Interviewer: The target is a glutaredoxin domain-containing protein: MGNSPSISGQVFDTEIRNEVNADPVVMYSKKSCGYCKMAKTLLAEAKVDFVEKELDIVAKERPDEYQQYVNGLVYVTRSTTVPQIFICGKYIGGYTELNKLKEARKLLEAVEECA

The starting nanobody, numbered sequentially along its chain, is: QVQLQESGGGLVQPGGSLRLSCAASGFTGSLDTMYWVRQAPEKGLEWVSTISLDDGDTPYKDSVKGRFTVSRDNAKNTLYLQMNSLKPEDAAQYYCAAQLIYQVVPYAYRGQGTQVTVSS

Backbone model:
């Protein structure tokens, strides 16, 4: 359950699961992340709406809970880098994986499963 | 080789002041955020303050607001913590920590710490 490397042992994985199931496409990002910008550009050019969860904002608004929030995200995805992209509640990976879906012409199909 | 080195700890009486420094070196990626955290004996790690390197925002834990000030020398990647009006409950091992732009884990890099002792 809480086996992520963390300073706090608490894991907010229920909050993360609720977030990624609330919209067809959810991306966890950081403000200055180049691959996050590339992923957002890719989605915009494909005319795919998405919800962005900027971790910088979470850290500023919830500094005492930010580690537990990130522990939840890492617990769900097993990834420690951004972007982290979910389509219809399913973790698909970062920019590389998103681009592979686009190049295979499967991106819109994936989004439509829950649209 | 990423390294963080804290210094400036010591023994001080209640009401006294200390200034901690954290020298950062060996970063090959873009630093995003630096932190001060502390750990008292037999307690967990406690967040103290943050400095966001893109906009300089510096939130503090409520119990240190008005007494502690974090600052950074951008050219040297050196983080400072000015601690005034020190109280016995501030005694702890103090660590600086850092996070790169692409990392989600807030304390991905952390030094070995410097000890702050507050006693009569």
């Amino acid at each position: 359950m809480g086996n992520s490397p963390s300073i706090s042992g608490q894991v907010f994985d229920t909050e993360i699961r609720n977030e990624v199931n609330a919209d067809p496409v959810v991306m966890y990002s950081k403000k200055s992340c180049g691959y996050c910008k590339m992923a957002k550009t890719l989605l915009a050019e494909a005319k795919v709406d998405f919800v962005e969860k900027e971790l910088d904002i979470v850290a500023k608004e919830r500094p005492d809970e930010y580690q537990q929030y990130v522990n939840g995200l890492v617990y769900v995805t097993r990834s420690t880098t951004v972007p982290q992209i979910f389509i219809c509640g399913k973790y698909i990976g970062g920019y590389t994986e998103l681009n592979k879906l686009k190049e295979a012409r499967k991106l819109l199909e994936a989004v439509e499963e829950c649209a | 080789q990423v390294q963080l080195q804290e210094s400036g700890g010591g023994l001080v009486q209640p009401g006294g002041s200390l200034r901690l420094s954290c020298a950062a070196s060996g970063f090959t990626g873009s630093l995003d955020t630096m932190y001060w955290v502390r750990q008292a004996p037999e307690k967990g790690l406690e967040w103290v303050s943050t400095i966001s390197l893109d906009d300089g925002d510096t939130p503090y834990k409520d119990s240190v607001k008005g007494r502690f000030t974090v600052s950074r020398d951008n050219a040297k990647n050196t983080l400072y913590l000015q601690m005034n009006s020190l109280k016995p409950e501030d005694a702890a091992q103090y660590y600086c920590a850092a996070q790169l732009i692409y990392q989600v884990v807030p304390y991905a890099y952390r030094g070995q710490g410097t000890q702050v002792t507050v006693s009569s």

Designer: All structures and effects here come from computation, with none measured in the laboratory.

Interviewer: What does the nanobody mutation Y107I do in the first round?

Designer: It is predicted to destabilize the complex. Y107, in CDR3, only grazes the target's Q67. The isoleucine variant cannot be placed reliably on the target, and so light a contact hardly explains the loss.

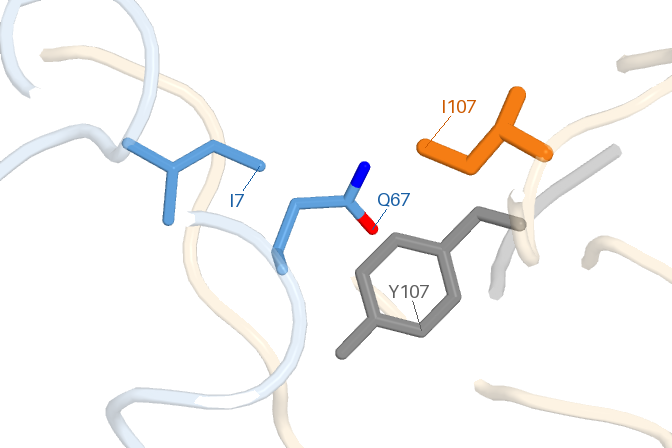
Y107I near target I7 and Q67, with the old side chain gray, the new one orange and target residues blue. In every panel, a dashed line is a polar contact in that particular model; the description keeps to bonds found in a majority of the models.

Interviewer: What about I101H+V104H+P106L?

Designer: That is expected to hurt badly. In CDR3, I101 rests against target S32 and C33, V104 against L55, V70, T80 and T81, and P106 against Y66, Q67 and V70. No dependable arrangement emerges for the variant. Polar histidines and the loss of a rigid proline may spoil this fit, but I cannot single out one mutation.

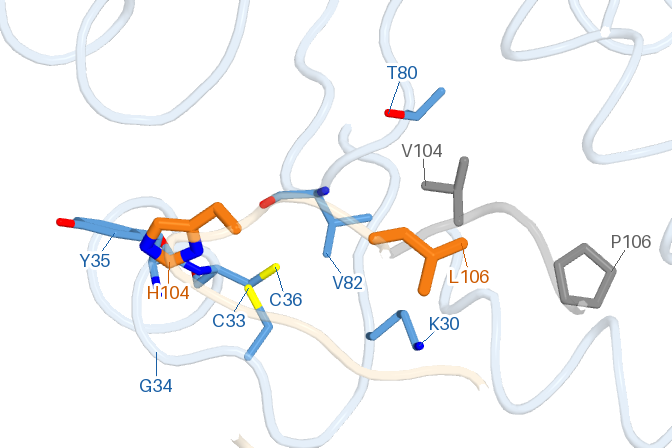
V104H+P106L laid onto the earlier design's pose, with target residues including K30, C33, T80 and V82.

Interviewer: How does L100I fare?

Designer: Predicted stability is essentially unchanged. Both residues hydrogen-bond to target K30 through their backbone, which probably makes the branching of the side chain unimportant. L100 stays.

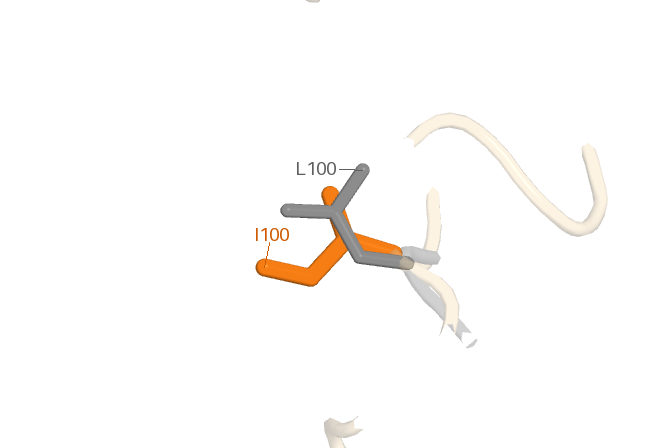
L100I, with no target residue near enough to be drawn.

Interviewer: And Q103L, further along CDR3?

Designer: It is expected neither to help nor to hurt. This position also bonds to target K30 through its backbone, and leucine preserves that, suggesting that the glutamine amide adds little.

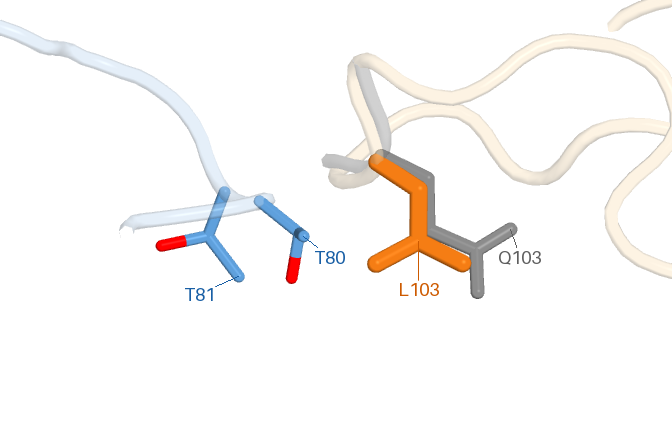
Q103L beside target T80 and T81.

Interviewer: What happens with D54L+Y102F+P106R?

Designer: Together they are predicted to destabilize the complex. D54, in CDR2, forms a salt bridge with target K31, which leucine cannot do. Y102 lies against target T81 and would lose its hydroxyl, while arginine would bring a long, charged chain to where P106 meets target Y66, Q67 and V70. The variant's placement is uncertain, and any of these could contribute.

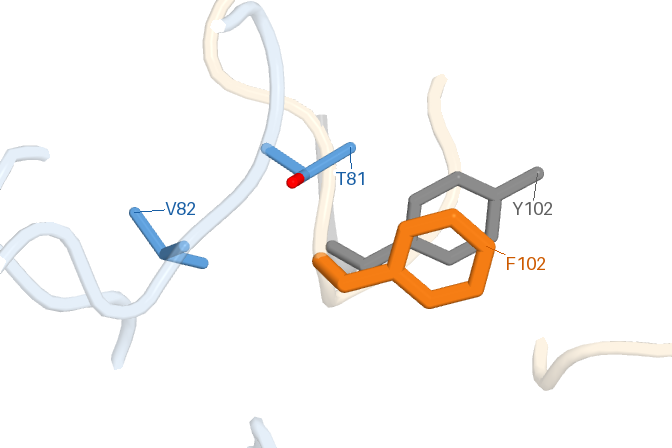
Y102F, one of this round's mutations, beside target T81 and V82.

Interviewer: What does Y107F do?

Designer: It is expected to hurt. Phenylalanine keeps the ring and drops only the hydroxyl, yet yields no trustworthy model of the complex. The hydroxyl may therefore matter, although tyrosine's faint contact with target Q67 does not show why.

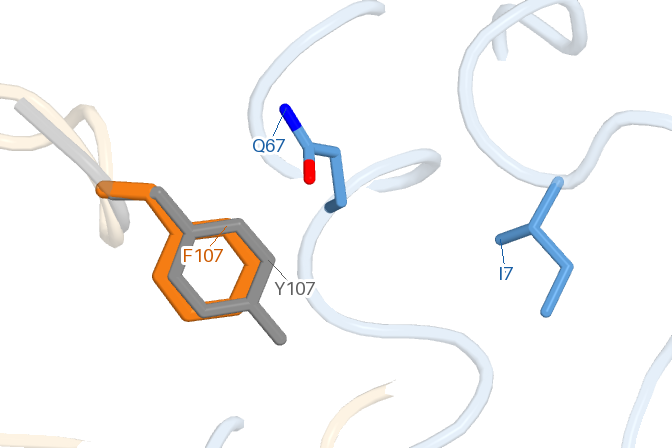
Y107F near target I7 and Q67.

Interviewer: How about V104I?

Designer: The prediction is neutral, so valine remains. Isoleucine keeps the packing against target L55, V70, T80 and T81 and the backbone bond with T80, and also reaches L73 and V74. This largely hydrophobic patch seems to have room for an extra carbon without rewarding it.

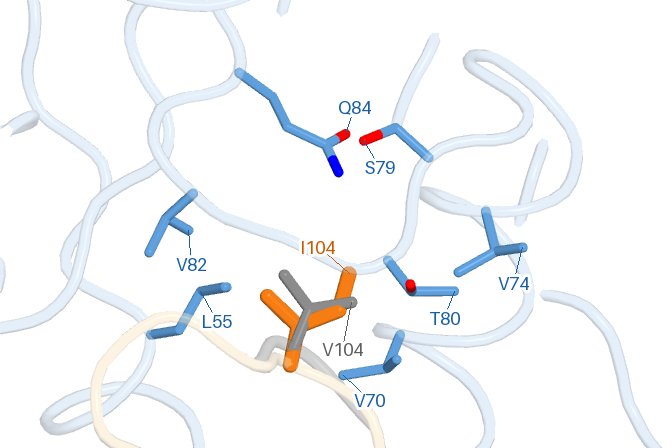
V104I among target residues including L55, V70, V74 and T80.

Interviewer: And Y102S?

Designer: Serine is predicted to destabilize the complex. Tyrosine leans on target T81 while its backbone pairs with that of V82, and the variant has no clear docking position. Serine could in principle make the same backbone bond, so I infer that the large side chain helps seat the loop.

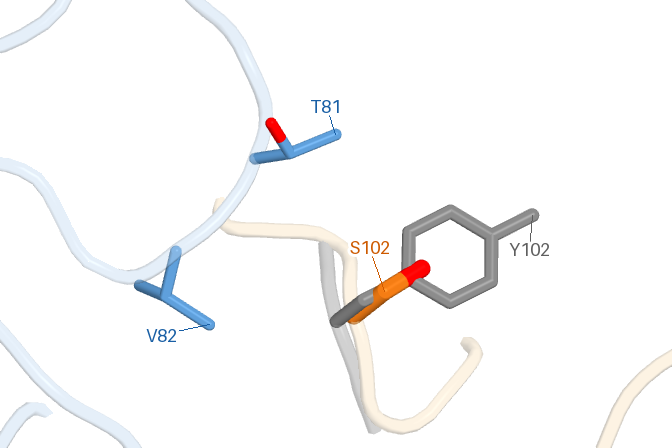
Y102S beside target T81 and V82.

Interviewer: What comes of D32L+D57S+Y107F?

Designer: A large destabilization is predicted, with no reliable geometry for the variant. D32, in CDR1, would lose its salt bridge to target K30, whereas D57 and Y107 only brush target K60 and Q67, respectively. Y107F alone costs less, so the other mutations probably add to the damage, perhaps by removing negative charge near the target's lysines.

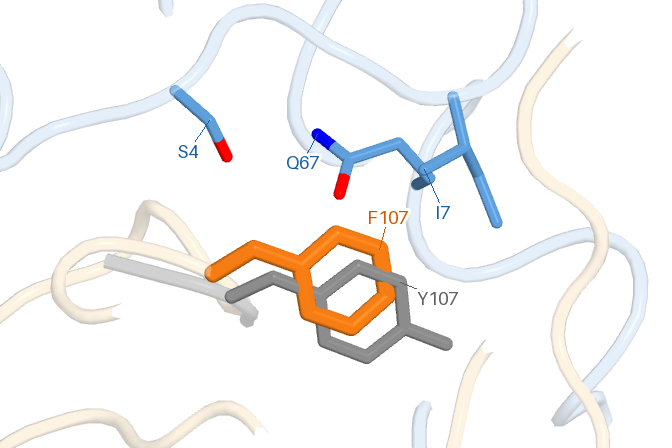
Y107F, one of this round's mutations, near target S4, I7 and Q67.

Interviewer: What does D32G do by itself?

Designer: It is expected to make little difference. The salt bridge to target K30 goes, as do those from D54 and D55 to target K31 and K60. However, the nanobody's Q99 gains a hydrogen bond to K30, and a negative charge no longer sits near target D56. These effects may cancel, and D32 is kept.

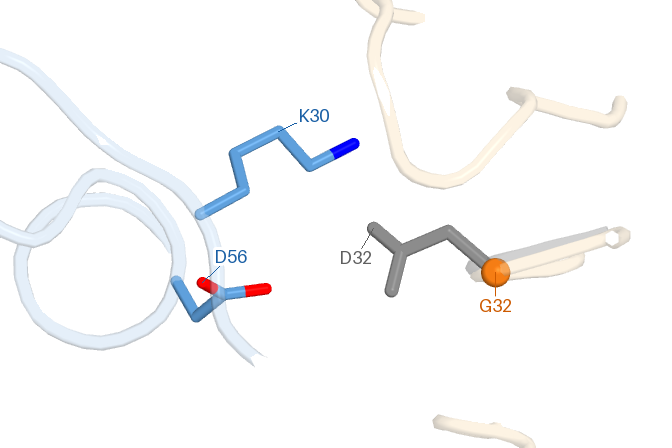
D32G with target K30 and D56.

Interviewer: And S52D, in CDR2?

Designer: Predicted stability stays about level. Serine has no persistent target contact, and aspartate merely skims target K31 and K60, forming no salt bridge despite its complementary charge. Y107 settles against target Q67, without evident benefit.

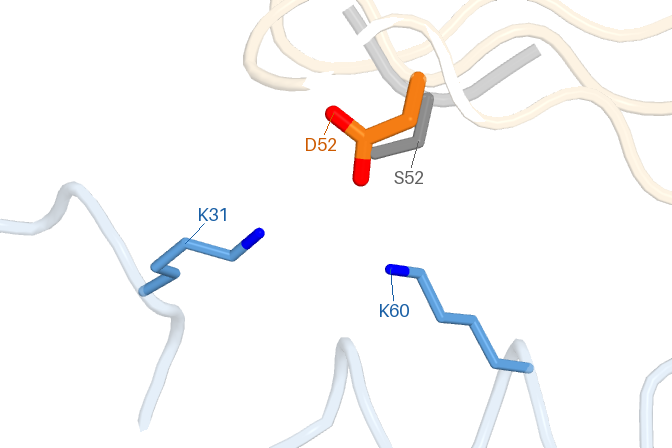
S52D near target K31 and K60.

Interviewer: How does Y107L turn out?

Designer: It is expected to hurt, so the starting sequence is still the best design so far. Tyrosine's light touch on target Q67 again gives way to an uncertain placement. Isoleucine, phenylalanine and leucine all fall short, which suggests that hydrophobic bulk is not enough here.

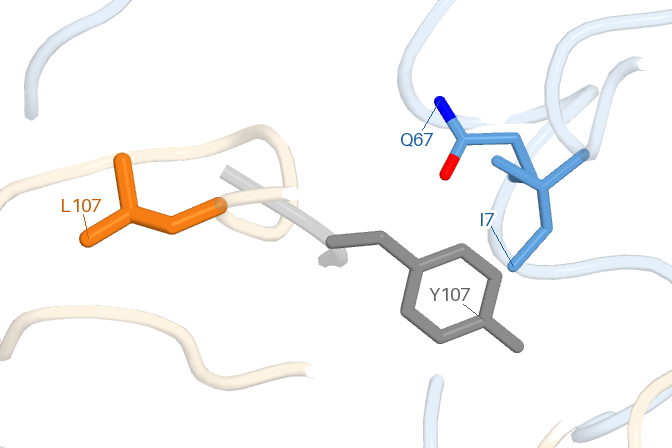
Y107L near target I7 and Q67.

Interviewer: What about S52F?

Designer: It is predicted to stabilize the complex and is carried forward. Where serine made no lasting contact, the ring lies against target A59 and K60. The nanobody's W47 also gains packing with target D64, and its P59 with target P63. Lysine has a long hydrocarbon stem, so with alanine it may offer a nonpolar surface that serine and aspartate are too short and polar to use.

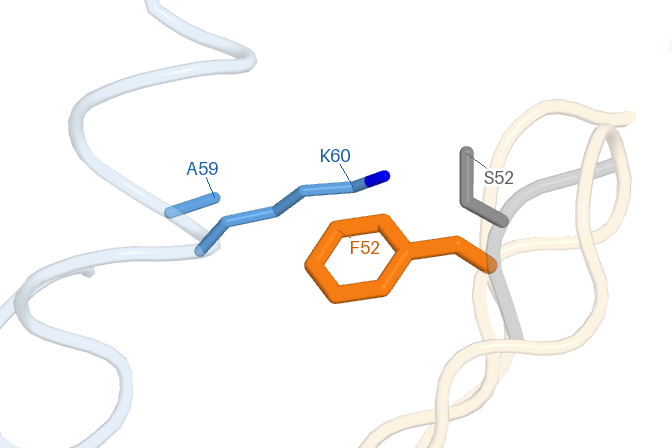
S52F beside target A59 and K60.

Interviewer: On that background, what does I101V do?

Designer: No real change is predicted, and I101 stays. Valine still touches target S32 but loses the backbone hydrogen bond to K30. Neighbouring CDR3 residues also hold that lysine, which may soften the loss.

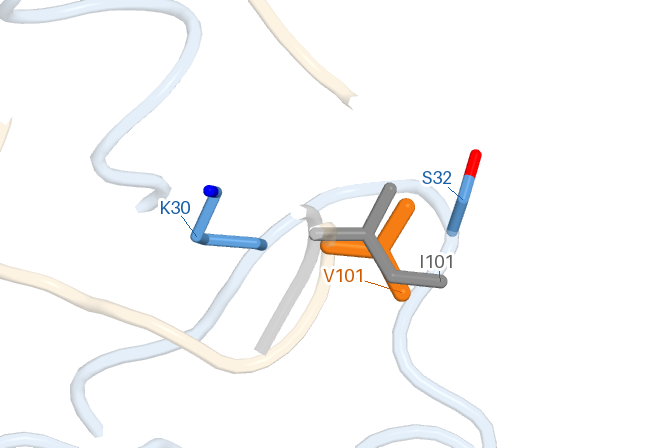
I101V with target K30 and S32.

Interviewer: And V105L?

Designer: This mutation is expected to help, and it joins S52F in the best design so far. Valine contacts only target T80, while leucine spans T80 and V74. The backbone of V104 gains a hydrogen bond to target Y66, though P106 loses contact with target V70. Longer hydrophobic reach is a plausible reason, along with a small adjustment of the loop.

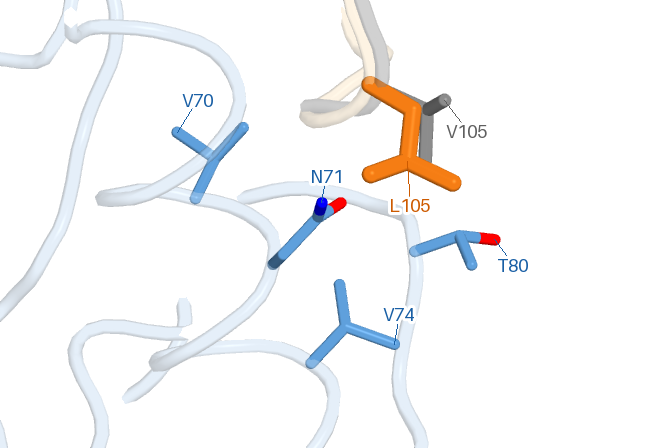
V105L among target V70, N71, V74 and T80.

Interviewer: What is the effect of F52Q?

Designer: Glutamine is predicted to destabilize the complex, so F52 stays. The packing against target A59 and K60 disappears, as does that of P59 against target P63. D57 and K61 gain salt bridges to target K60 and D64, and I101 reaches target C33, but these apparently cannot replace the ring's nonpolar contact.

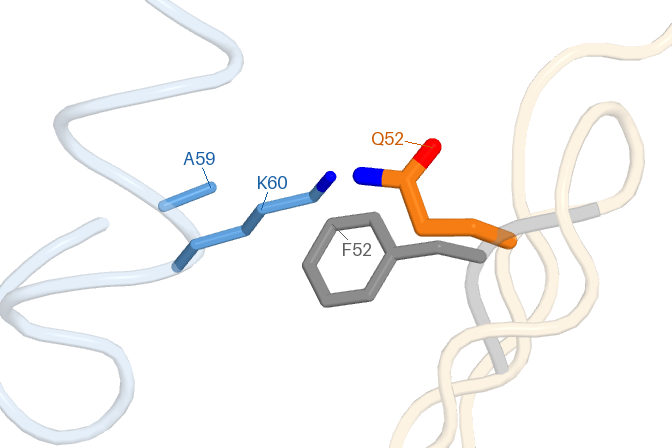
F52Q beside target A59 and K60.

Interviewer: How does P59V+L100Y+Q103T compare?

Designer: The combination is expected to help, and all three are kept. V59 still meets target P63, and Y100 and T103 retain their backbone bonds to target K30. Threonine's hydroxyl adds a hydrogen bond to the backbone of target T80. Elsewhere, D57 pairs with target K60 and I101 touches target C33, while V104 loses target Y66 and T81, and L105 loses target V74. The threonine bond is an appealing explanation, but no variant isolates it.

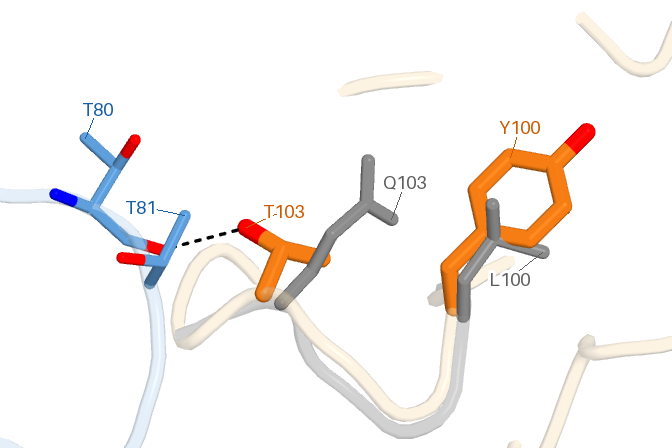
L100Y+Q103T with target T80 and T81.

Interviewer: What happens with L105P?

Designer: It is predicted to destabilize the complex severely. Leucine rests on target T80, whereas proline scarcely reaches V70. T103 loses its bond to the T80 backbone, and I101 parts from target C33. Proline restricts the backbone and lacks an amide hydrogen, so it probably distorts this stretch of CDR3.

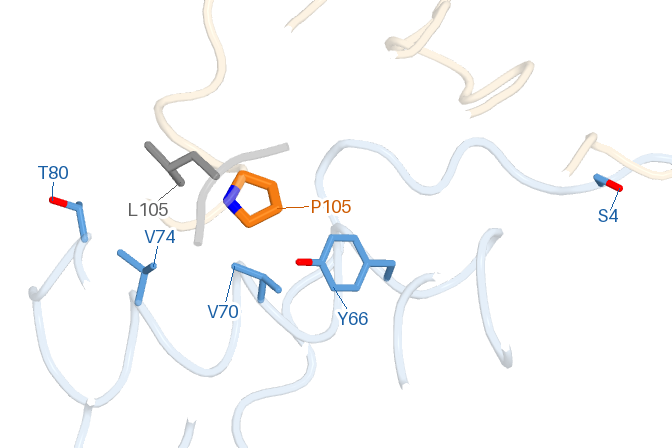
L105P with target residues including Y66, V70, V74 and T80.

Interviewer: And I101A?

Designer: It is expected to leave stability much as it is, and is not adopted. Alanine keeps the backbone bond to target K30 and the contact with S32, giving up only C33, which appears dispensable.

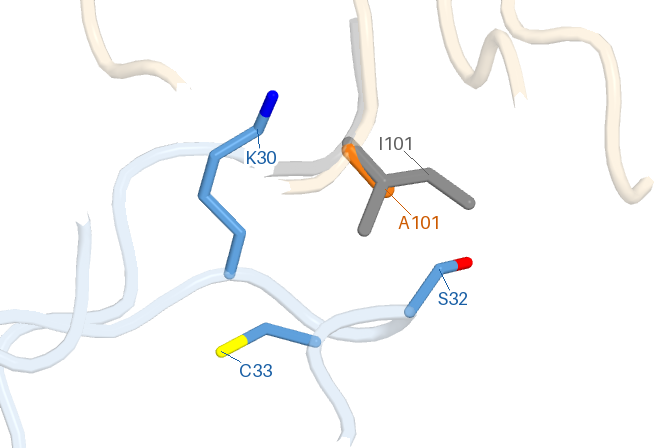
I101A beside target K30, S32 and C33.

Interviewer: Which design is best overall?

Designer: The one carrying S52F+P59V+L100Y+Q103T+V105L. It is predicted to form a far more stable complex than the starting nanobody, with a confidently modelled interface. Its sequence is: QVQLQESGGGLVQPGGSLRLSCAASGFTGSLDTMYWVRQAPEKGLEWVSTIFLDDGDTVYKDSVKGRFTVSRDNAKNTLYLQMNSLKPEDAAQYYCAAQYIYTVLPYAYRGQGTQVTVSS

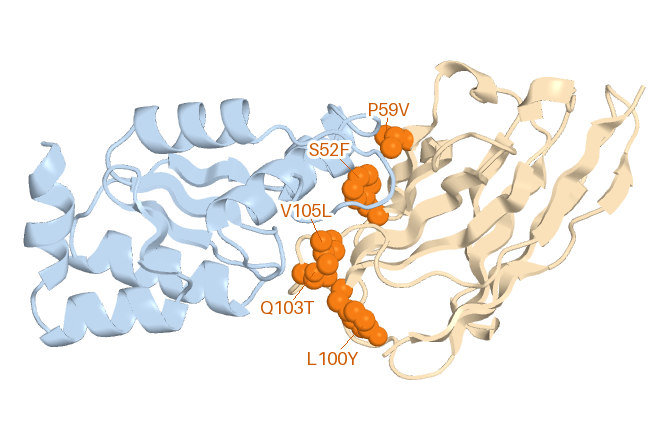
The whole final complex, with the target pale blue, the nanobody pale orange and side chains that differ from the start as orange spheres.

Interviewer: So what does this target want from a binder?

Designer: The predictions favor a CDR3 whose backbone hydrogen-bonds to target K30, T80 and V82. Nanobody positions 100, 101 and 103 tolerate some variety, with threonine at 103 offering an extra bond. Packing is best served by tyrosine at 102, valine or isoleucine at 104 against target L55 and V70, and leucine at 105 against T80. P106 and Y107 cover the target helix around Q67, though the proline is never changed alone.

Outside CDR3, they favor phenylalanine at 52 against target A59 and K60, with W47 and V59 on target P63. Aspartates at 32, 54 and 57 complement target K30, K31 and K60, although salt bridges seem more exchangeable than that aromatic contact. The predictions argue against proline at 105, serine at 102, polar replacements for F52, purely hydrophobic replacements for Y107, and changing I101, V104 and P106 together to bulkier or more polar residues.